# Fitting an antibody to a secreted Gordonia protein

How can an antibody grip a surface where oily and polar groups lie side by side? This site on a secreted protein from Gordonia posed that problem. Its strands mixed aromatic and aliphatic side chains with amides, hydroxyls and charges, and burying a polar group without a partner is costly.

The target sequence: MTPSRKTWMIAGAAATAVAAATLGAGPSSAADGKTQTTLYTLANGPCAGTVDVGVGHYPSQAVLFLQSNLLGVGPCSVDLTYTFTPRAGGPSKKFTRHIVGPGVWGTSRDIVSPGKPGIYDVTVSTNAPSVGATKMTIDIQPYRG

The starting antibody Fv: VH: QVQLQESGPGLVAPSQSLSITCTVSGFSDPKTNDNWVRQPPGKGLEWLGMINRYGSTVYNSALKSRLSISKDNSKSQVFLKMNSLHTDDTARYYCARLSLFGDTYWGQGTTLTVSS VL: DIVLTQSPASLSASVGETVTITCRASGNIGRSLAWYQQKQGKSPQLLVYSASIRADGVPSRFSGSGSGTQYSLKINSLQPEDFGSYYCQHNKGGLSTFGGGTKLEIK

Structure prediction before any mutation:
Amino acid sequence: MTPSRKTWMIAGAAATAVAAATLGAGPSSAADGKTQTTLYTLANGPCAGTVDVGVGHYPSQAVLFLQSNLLGVGPCSVDLTYTFTPRAGGPSKKFTRHIVGPGVWGTSRDIVSPGKPGIYDVTVSTNAPSVGATKMTIDIQPYRG
Amino acid sequence: QVQLQESGPGLVAPSQSLSITCTVSGFSDPKTNDNWVRQPPGKGLEWLGMINRYGSTVYNSALKSRLSISKDNSKSQVFLKMNSLHTDDTARYYCARLSLFGDTYWGQGTTLTVSS
Amino acid sequence: DIVLTQSPASLSASVGETVTITCRASGNIGRSLAWYQQKQGKSPQLLVYSASIRADGVPSRFSGSGSGTQYSLKINSLQPEDFGSYYCQHNKGGLSTFGGGTKLEIK
């Protein structure tokens, strides 16, 4: 009795890591006074991937949240700029963070001072070809002791 | 309420492999990083590695040749595999989930004893 | 790899005292530093992230500070529930390490 032969099917998986990751790219949640979005970027250099971007309130200030997943074959970078525009009026204020790749970076969290307490429109931008929702809103709360 | 629960073999012989499963419930934010951390008896914490929401991993440099972290998002499970166990791998093994916004959640941990 | 050196390794203090625990990094970690509390037989709990941001629900008597390679955790007016071990952790460059820990004993 000869044993039956089983054929191994080799699945071509080369494209799935990037494509499979895109299903969750919806607008940010505003729960708990935090808002977020994800940008898909080509970066500067031989990389592409995602930057998860968030903003939250802190007493009379804001917290910038940032994490990234850049895949590629050589050094790359992207600058991420948050622009805070107060709805009550007054000048906008910008904060820029430098992201390097390739690589997976855990969440970075920085306190910034965009101005007086109140509602801000927050726009994110990059210095590389990027797509995704760029607008967020945050209500910066006063310090209460 | 968020809960993380590790489950593993408890006792394993040297040179064998470890598999531990972390099951997460009560959490829906997809933008998380999942970490494995161990603590030998009476000693400090040692970070083993992490996996992000896209399945990309980073490992402790000293252990990376023996480690594999994977996940199944449909089952809310994170997996740790470690090959070529030594008695020095005896420890409590924790999974920990970190949200984009800095919220952290730890399991109770599961004890692995590596002994012949 | 970045090495975190915590000091002291152990510390005894009375309720009401103020203590400071330090964490020195072998290279610049850009304030990517967290502090954890671990009570005996329990999982670690986050106290501080990004060097100085308190996690939700952490009492204001805990404060973190520092930049570059030098970081500290200050606990004002110690309470009986502050007994346990404290760890710093960095997360620069996608890699992470813990400090060796500080055991805080209440007199």

All structures here were computed, and every shift in binding reflects how a model judged the predicted interface, with nothing measured. Numbering runs sequentially along each chain. Antibody residues carry VH or VL, and unprefixed residues belong to the target.

At the start, the VH loops covered Q36, D52, F65, Q67 and N69, while VL reached Y58, R109 and I111. This design was the current lead, the baseline for each step until something beat it.

## Step 1: VH N52F and F101Y

This pair was expected to reduce affinity sharply. VH N52 had rested against V104, and VH F101 against K34, T35, Q36 and F65. Both changes added bulk, but the variant had no reliable placement, so neither could be singled out.

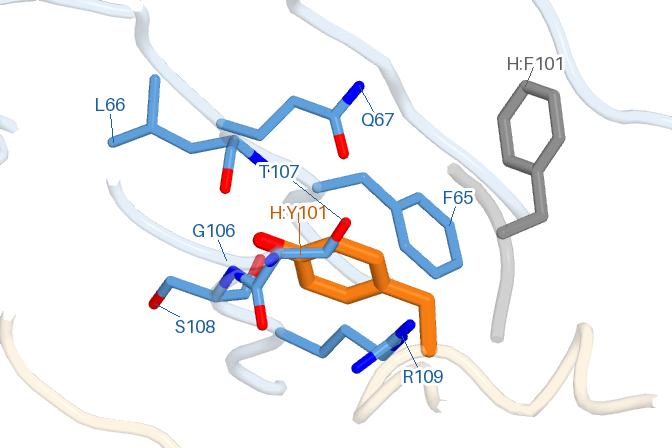
VH F101Y is overlaid on the earlier pose near F65 and Q67, with the old side chain gray, the new orange and target residues blue. In every panel, a dashed line is a polar contact in that particular model; only those that persist from model to model count as bonds in the text.

## Step 2: VL S50G and I53Y

A large destabilization of the complex was predicted. VL S50 had hydrogen-bonded to the R109 backbone, and VL I53 had lain against Y58 and I111. Glycine cannot supply that hydroxyl, and tyrosine may have crowded the patch, though the docking was too uncertain to tell.

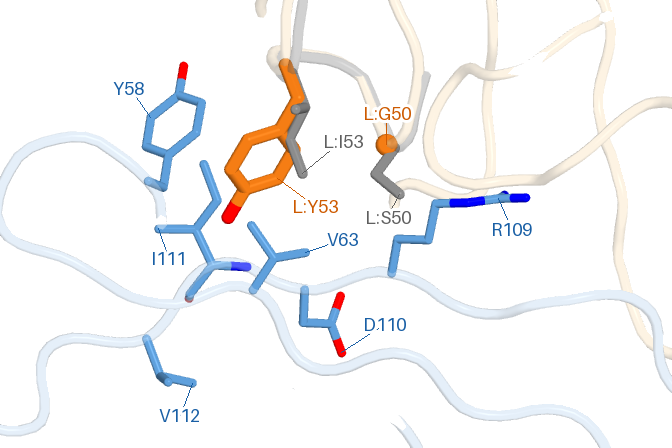
VL S50G and I53Y are overlaid on the earlier pose near Y58, R109 and I111.

## Step 3: VH K31R and R53H, VL I53V and K92V

Together these were expected to cut affinity severely. VH R53 had formed a salt bridge with D52 and a hydrogen bond to T38, which a shorter, mostly neutral histidine would struggle to keep. The other changes also altered contacting residues, and no dependable pose emerged.

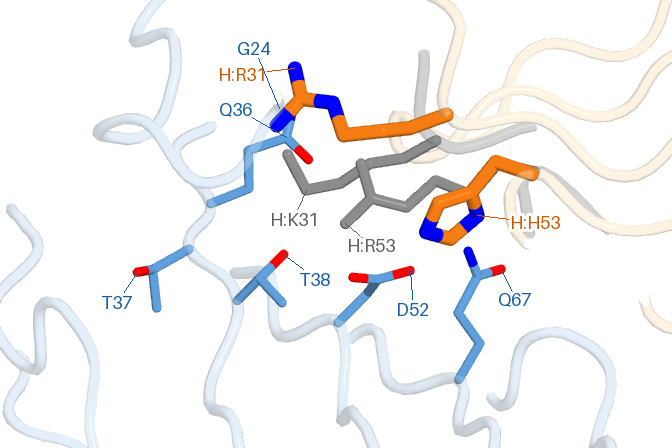
VH K31R and R53H are overlaid on the earlier pose near Q36, T38 and D52.

## Step 4: VH K31Y and S56D

The complex was predicted to be much less stable. VH K31 had hydrogen-bonded to Q36, and VH S56 to N69. The changes removed a positive charge and added a negative one near acidic D52's side of the site, but without a trustworthy pose the cause remained open.

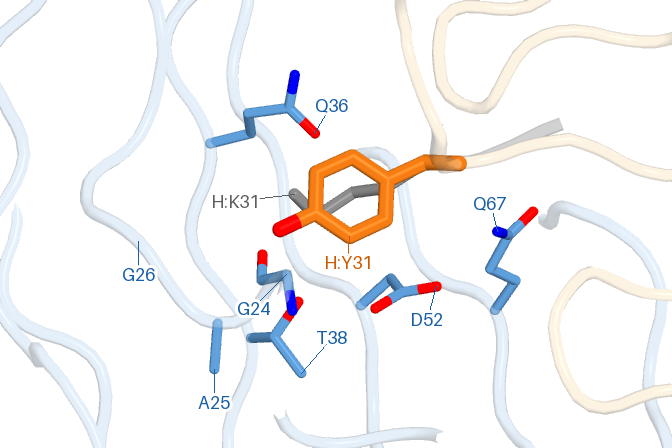
VH K31Y is overlaid on the earlier pose near Q36, T38 and D52.

## Step 5: VH F101R and VL S50E

Expected affinity fell steeply. Charges replaced the ring beside F65 and the hydroxyl bonded to the R109 backbone. Burying them may have been costly, although no credible structure showed it.

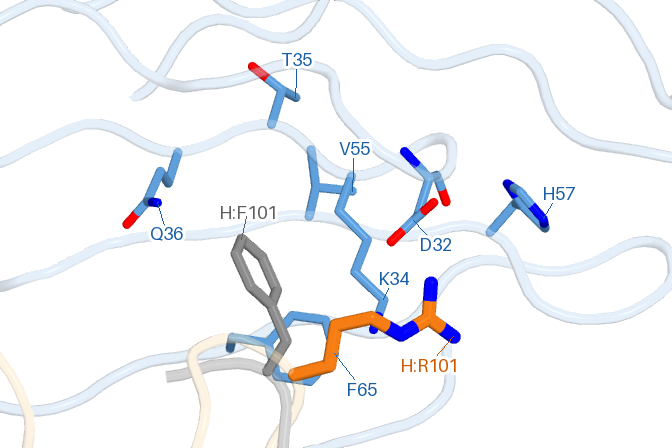
VH F101R is overlaid on the earlier pose near K34, Q36 and F65.

## Step 6: VH D29E and F101L

Though chemically mild, these changes were predicted to destabilize the complex greatly. VH D29 had only grazed Q36, and leucine kept VH 101 hydrophobic. The variant found no convincing pose, and the old contacts did not explain why.

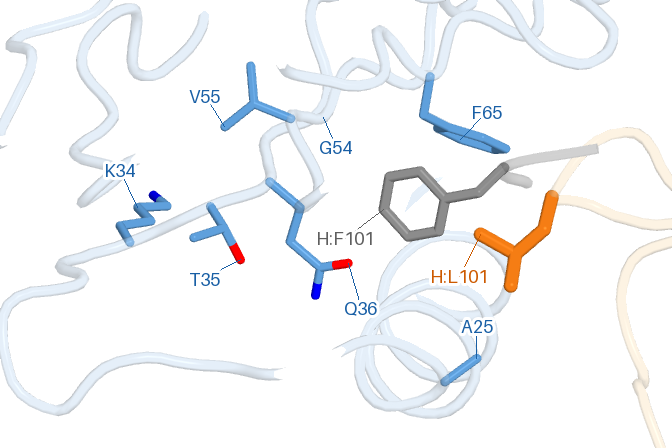
VH F101L is shown with K34, Q36 and F65.

## Step 7: VH D103E and VL G93R

This pair was expected to enhance affinity, and it became the current lead. VL G93 had scarcely reached W105, whereas arginine lay against both W105 and V100, plausibly using its long, flat-tipped side chain to cover the ring. VH E103 brushed K34, as aspartate had. The pose shifted, bringing VH N52 into a hydrogen bond with N69 and VL I53 against V63.

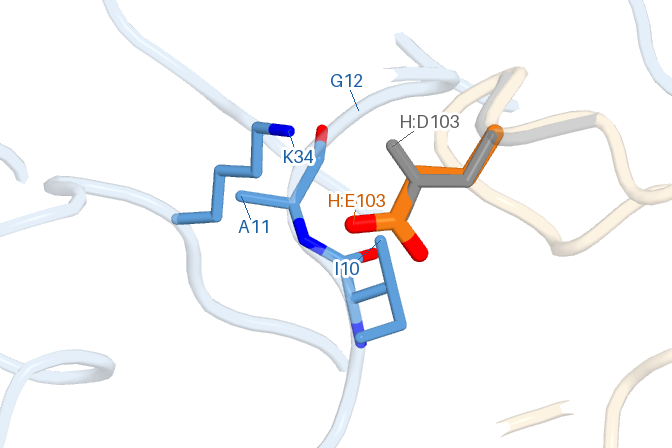
VH D103E is shown near I10 and K34, with the old binder overlaid on the new pose.

## Step 8: VH G26S, N33G, M50L and T104I

A major loss of affinity was predicted. Glycine removed the VH N33 amide that had bonded to Q67, and leucine reshaped the side chain touching V104. The other positions had lacked steady contacts. With the placement unresolved, the lost amide was only a suspect.

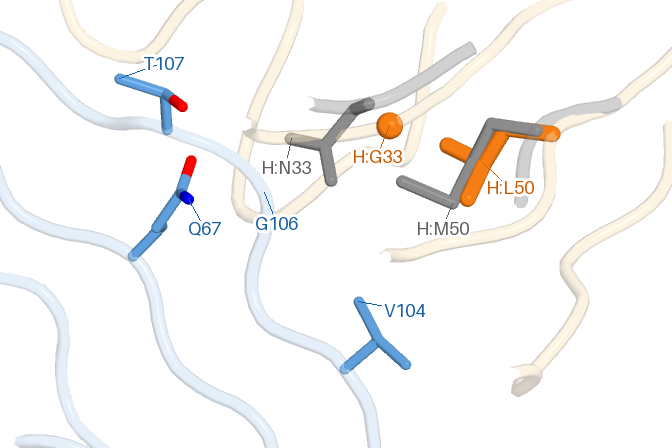
VH N33G and M50L are overlaid on the earlier pose near Q67 and V104.

## Step 9: VH T104V and VL N91D

These changes were predicted to stabilize the complex and were carried forward in the current lead. VH 104 stayed clear of the target, and VL 91 still just skimmed G106. The benefit may have been indirect, since the pose moved and VL R93 gained a hydrogen bond to the P102 backbone.

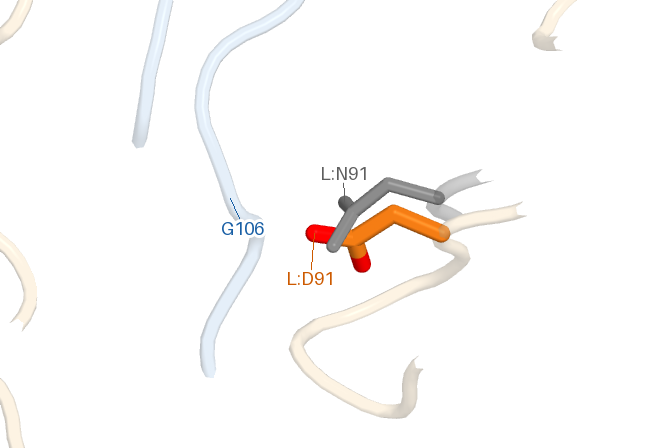
VL N91D is shown beside G106.

## Step 10: VH Y105N and VL D56E

Affinity was expected to drop substantially. VH 105 had no steady contact before or after, while VL 56 lost its faint touch on K34. VL R93 let go of P102 as the pose shifted, but such small differences hardly explained the drop.

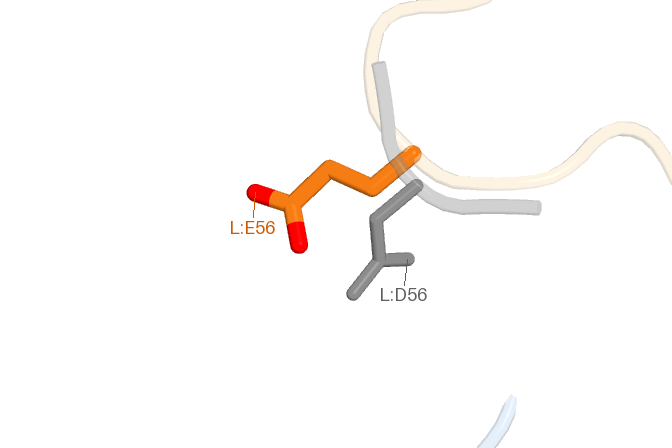
VL D56E is shown with the old binder overlaid on the new pose and no target residue close enough to draw.

## Step 11: VH K31Y and F101L, VL S32D and K92H

This set was expected to enhance affinity and gave the new current lead. VH Y31 gave up lysine's hydrogen bonds to Q36 and Q67, but spread over Q36, T37 and D52 and bonded to T38. VH L101 kept Q36, G54 and F65 while releasing K34 and T35. Neither VL position made steady contact.

In the shifted pose, VH Y54 bonded to D52 and VH L100 reached V53, although VH E103 lost a salt bridge to K34 and VL R93 its bond to P102. Both VH changes had appeared in poorer variants, in steps 4 and 6, so their value probably depended on the surrounding sequence.

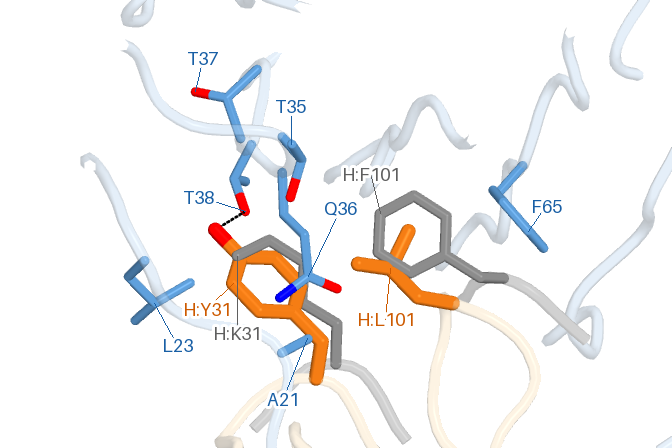
VH K31Y and F101L are shown with Q36, T37, T38 and F65.

## Step 12: VH L98E, L101I and E103D, VL R93N

Here the prediction was a strongly destabilized complex. VH I101 missed G54, VL N93 still met W105, and VH 103 exchanged a glancing contact with A21 for one with A11. VH E98 made no steady contact, but a charge at this loop's base may have disturbed its shape.

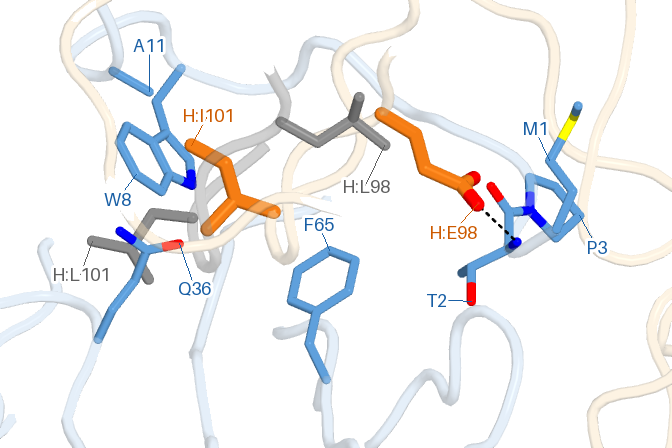
VH L98E and L101I are shown with A11, Q36 and F65.

## Step 13: VH L98G and E103T

The pair was expected to reduce affinity, though less drastically. VH 98 remained out of contact, and VH 103 lost only its brush with A21. Both replacements of VH L98 had now accompanied losses, hinting that it supported the loop, though neither was tested alone.

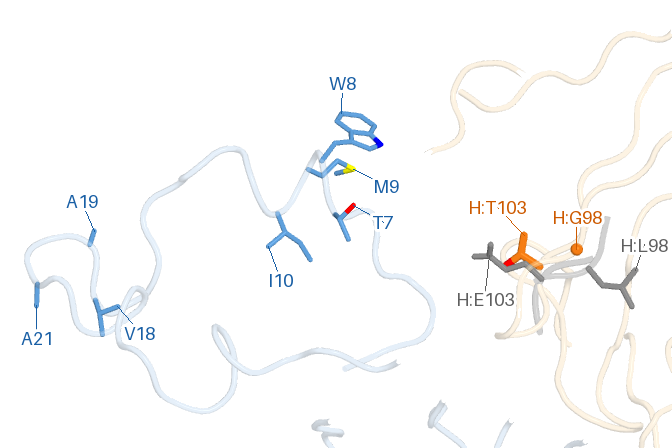
VH L98G and E103T are shown near W8, I10 and A21.

## Step 14: VH Y31L, T57V and L101Y, VL H92S

These were predicted to destabilize the complex considerably. VH L31 lost T37 and the hydrogen bond to T38. VH Y101 gained bonds to T35 and Q36, yet neighboring VH L100 came away from Q36, D52 and V53. The other changes added almost no contact. New hydrogen bonds apparently could not repay the lost packing.

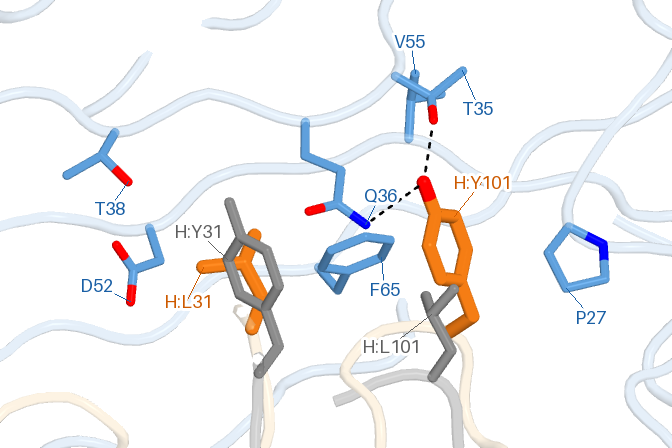
VH Y31L and L101Y are shown with T35, Q36, T38, D52 and F65.

## Step 15: VH S56T and VL R54L

Expected affinity was essentially unchanged, so the current lead stayed. Threonine preserved the hydroxyl bond to N69 and the contact with V104, while VL 54 remained at the fringe of Y58.

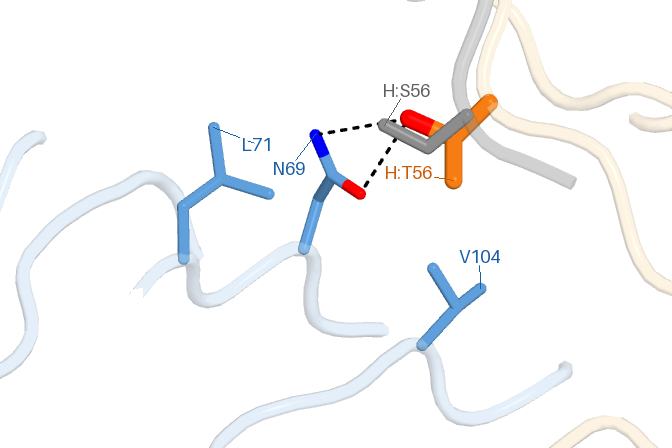
VH S56T is shown with N69, L71 and V104.

## Step 16: VH Y31E, S56N and V104P, VL R93S

A steep fall in affinity was predicted. VH E31 bonded to Q36 and touched F65 but abandoned T37, T38 and D52, whose charge may have repelled it. VH N56 kept N69 but lost V104, VH P104 grazed R109, and VL S93 still met W105. VH L100 again left Q36 and D52, and VH D29 lost its bond to Q36.

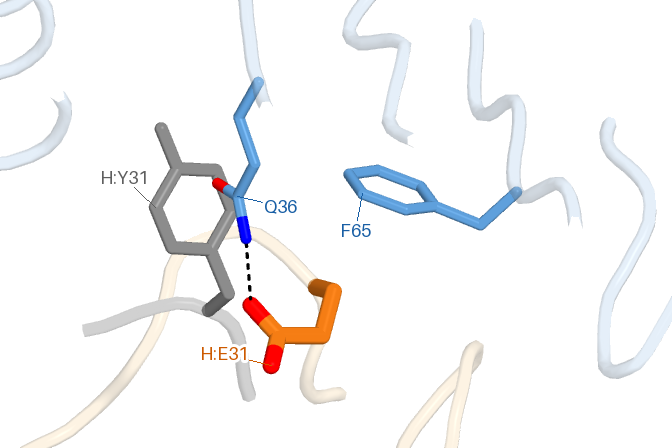
VH Y31E is shown near Q36 and F65, with the old binder overlaid on the new pose.

## Step 17: VH S28T and S56T

The complex was predicted to be about as stable as before, and neither change was kept. VH 28 stayed off the target, and VH T56 again retained N69 and V104, suggesting room there for an extra methyl group.

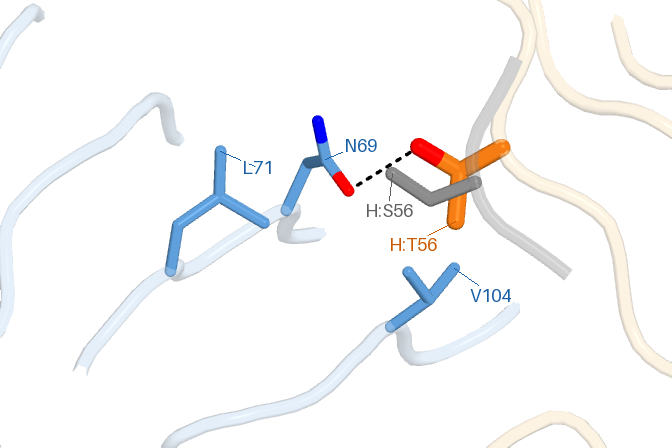
VH S56T is shown against N69, L71 and V104.

## What the target wanted

The best design came from step 11. It carried VH K31Y, F101L, D103E and T104V with VL S32D, N91D, K92H and G93R. Its interface was modelled with confidence, and its expected affinity was far above the start's.

Its sequence: VH: QVQLQESGPGLVAPSQSLSITCTVSGFSDPYTNDNWVRQPPGKGLEWLGMINRYGSTVYNSALKSRLSISKDNSKSQVFLKMNSLHTDDTARYYCARLSLLGEVYWGQGTTLTVSS VL: DIVLTQSPASLSASVGETVTITCRASGNIGRDLAWYQQKQGKSPQLLVYSASIRADGVPSRFSGSGSGTQYSLKINSLQPEDFGSYYCQHDHRGLSTFGGGTKLEIK

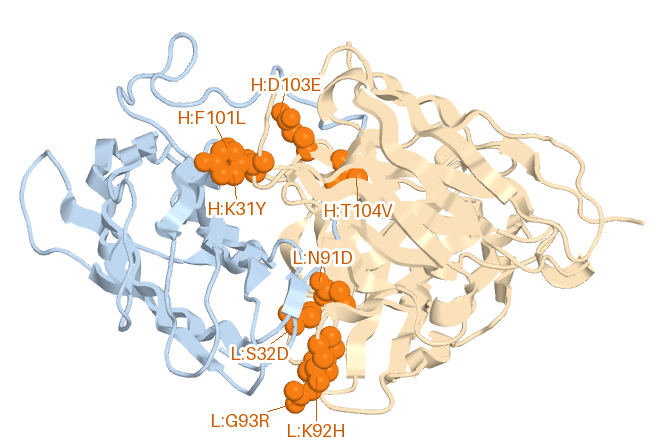
The whole final complex shows the target in pale blue, the binder in pale orange and changed side chains as orange spheres.

The predictions favored a hydrophobic center, with VH L100 and L101 spanning Q36, D52 and F65, and tyrosine at VH 31 offering both a broad face and a hydroxyl for T38. Polar partners surrounded it: VH D29 for Q36, VH N33 for Q67, VH R53 and Y54 for D52, and VH N52 plus serine or threonine at VH 56 for N69. On the other chain, VL Y49 and S50 held R109, aliphatic VL I53 met Y58 and I111, and VL R93 covered W105.

The predictions disfavored variants with tyrosine or arginine at VH 101, acid at VH 31 or 56, a replaced VH L98, or lost partners for D52, Q67 and R109. Because changes always came in groups, these preferences remained inferences, and the most useful one was to avoid buying hydrogen bonds at the expense of the central packing.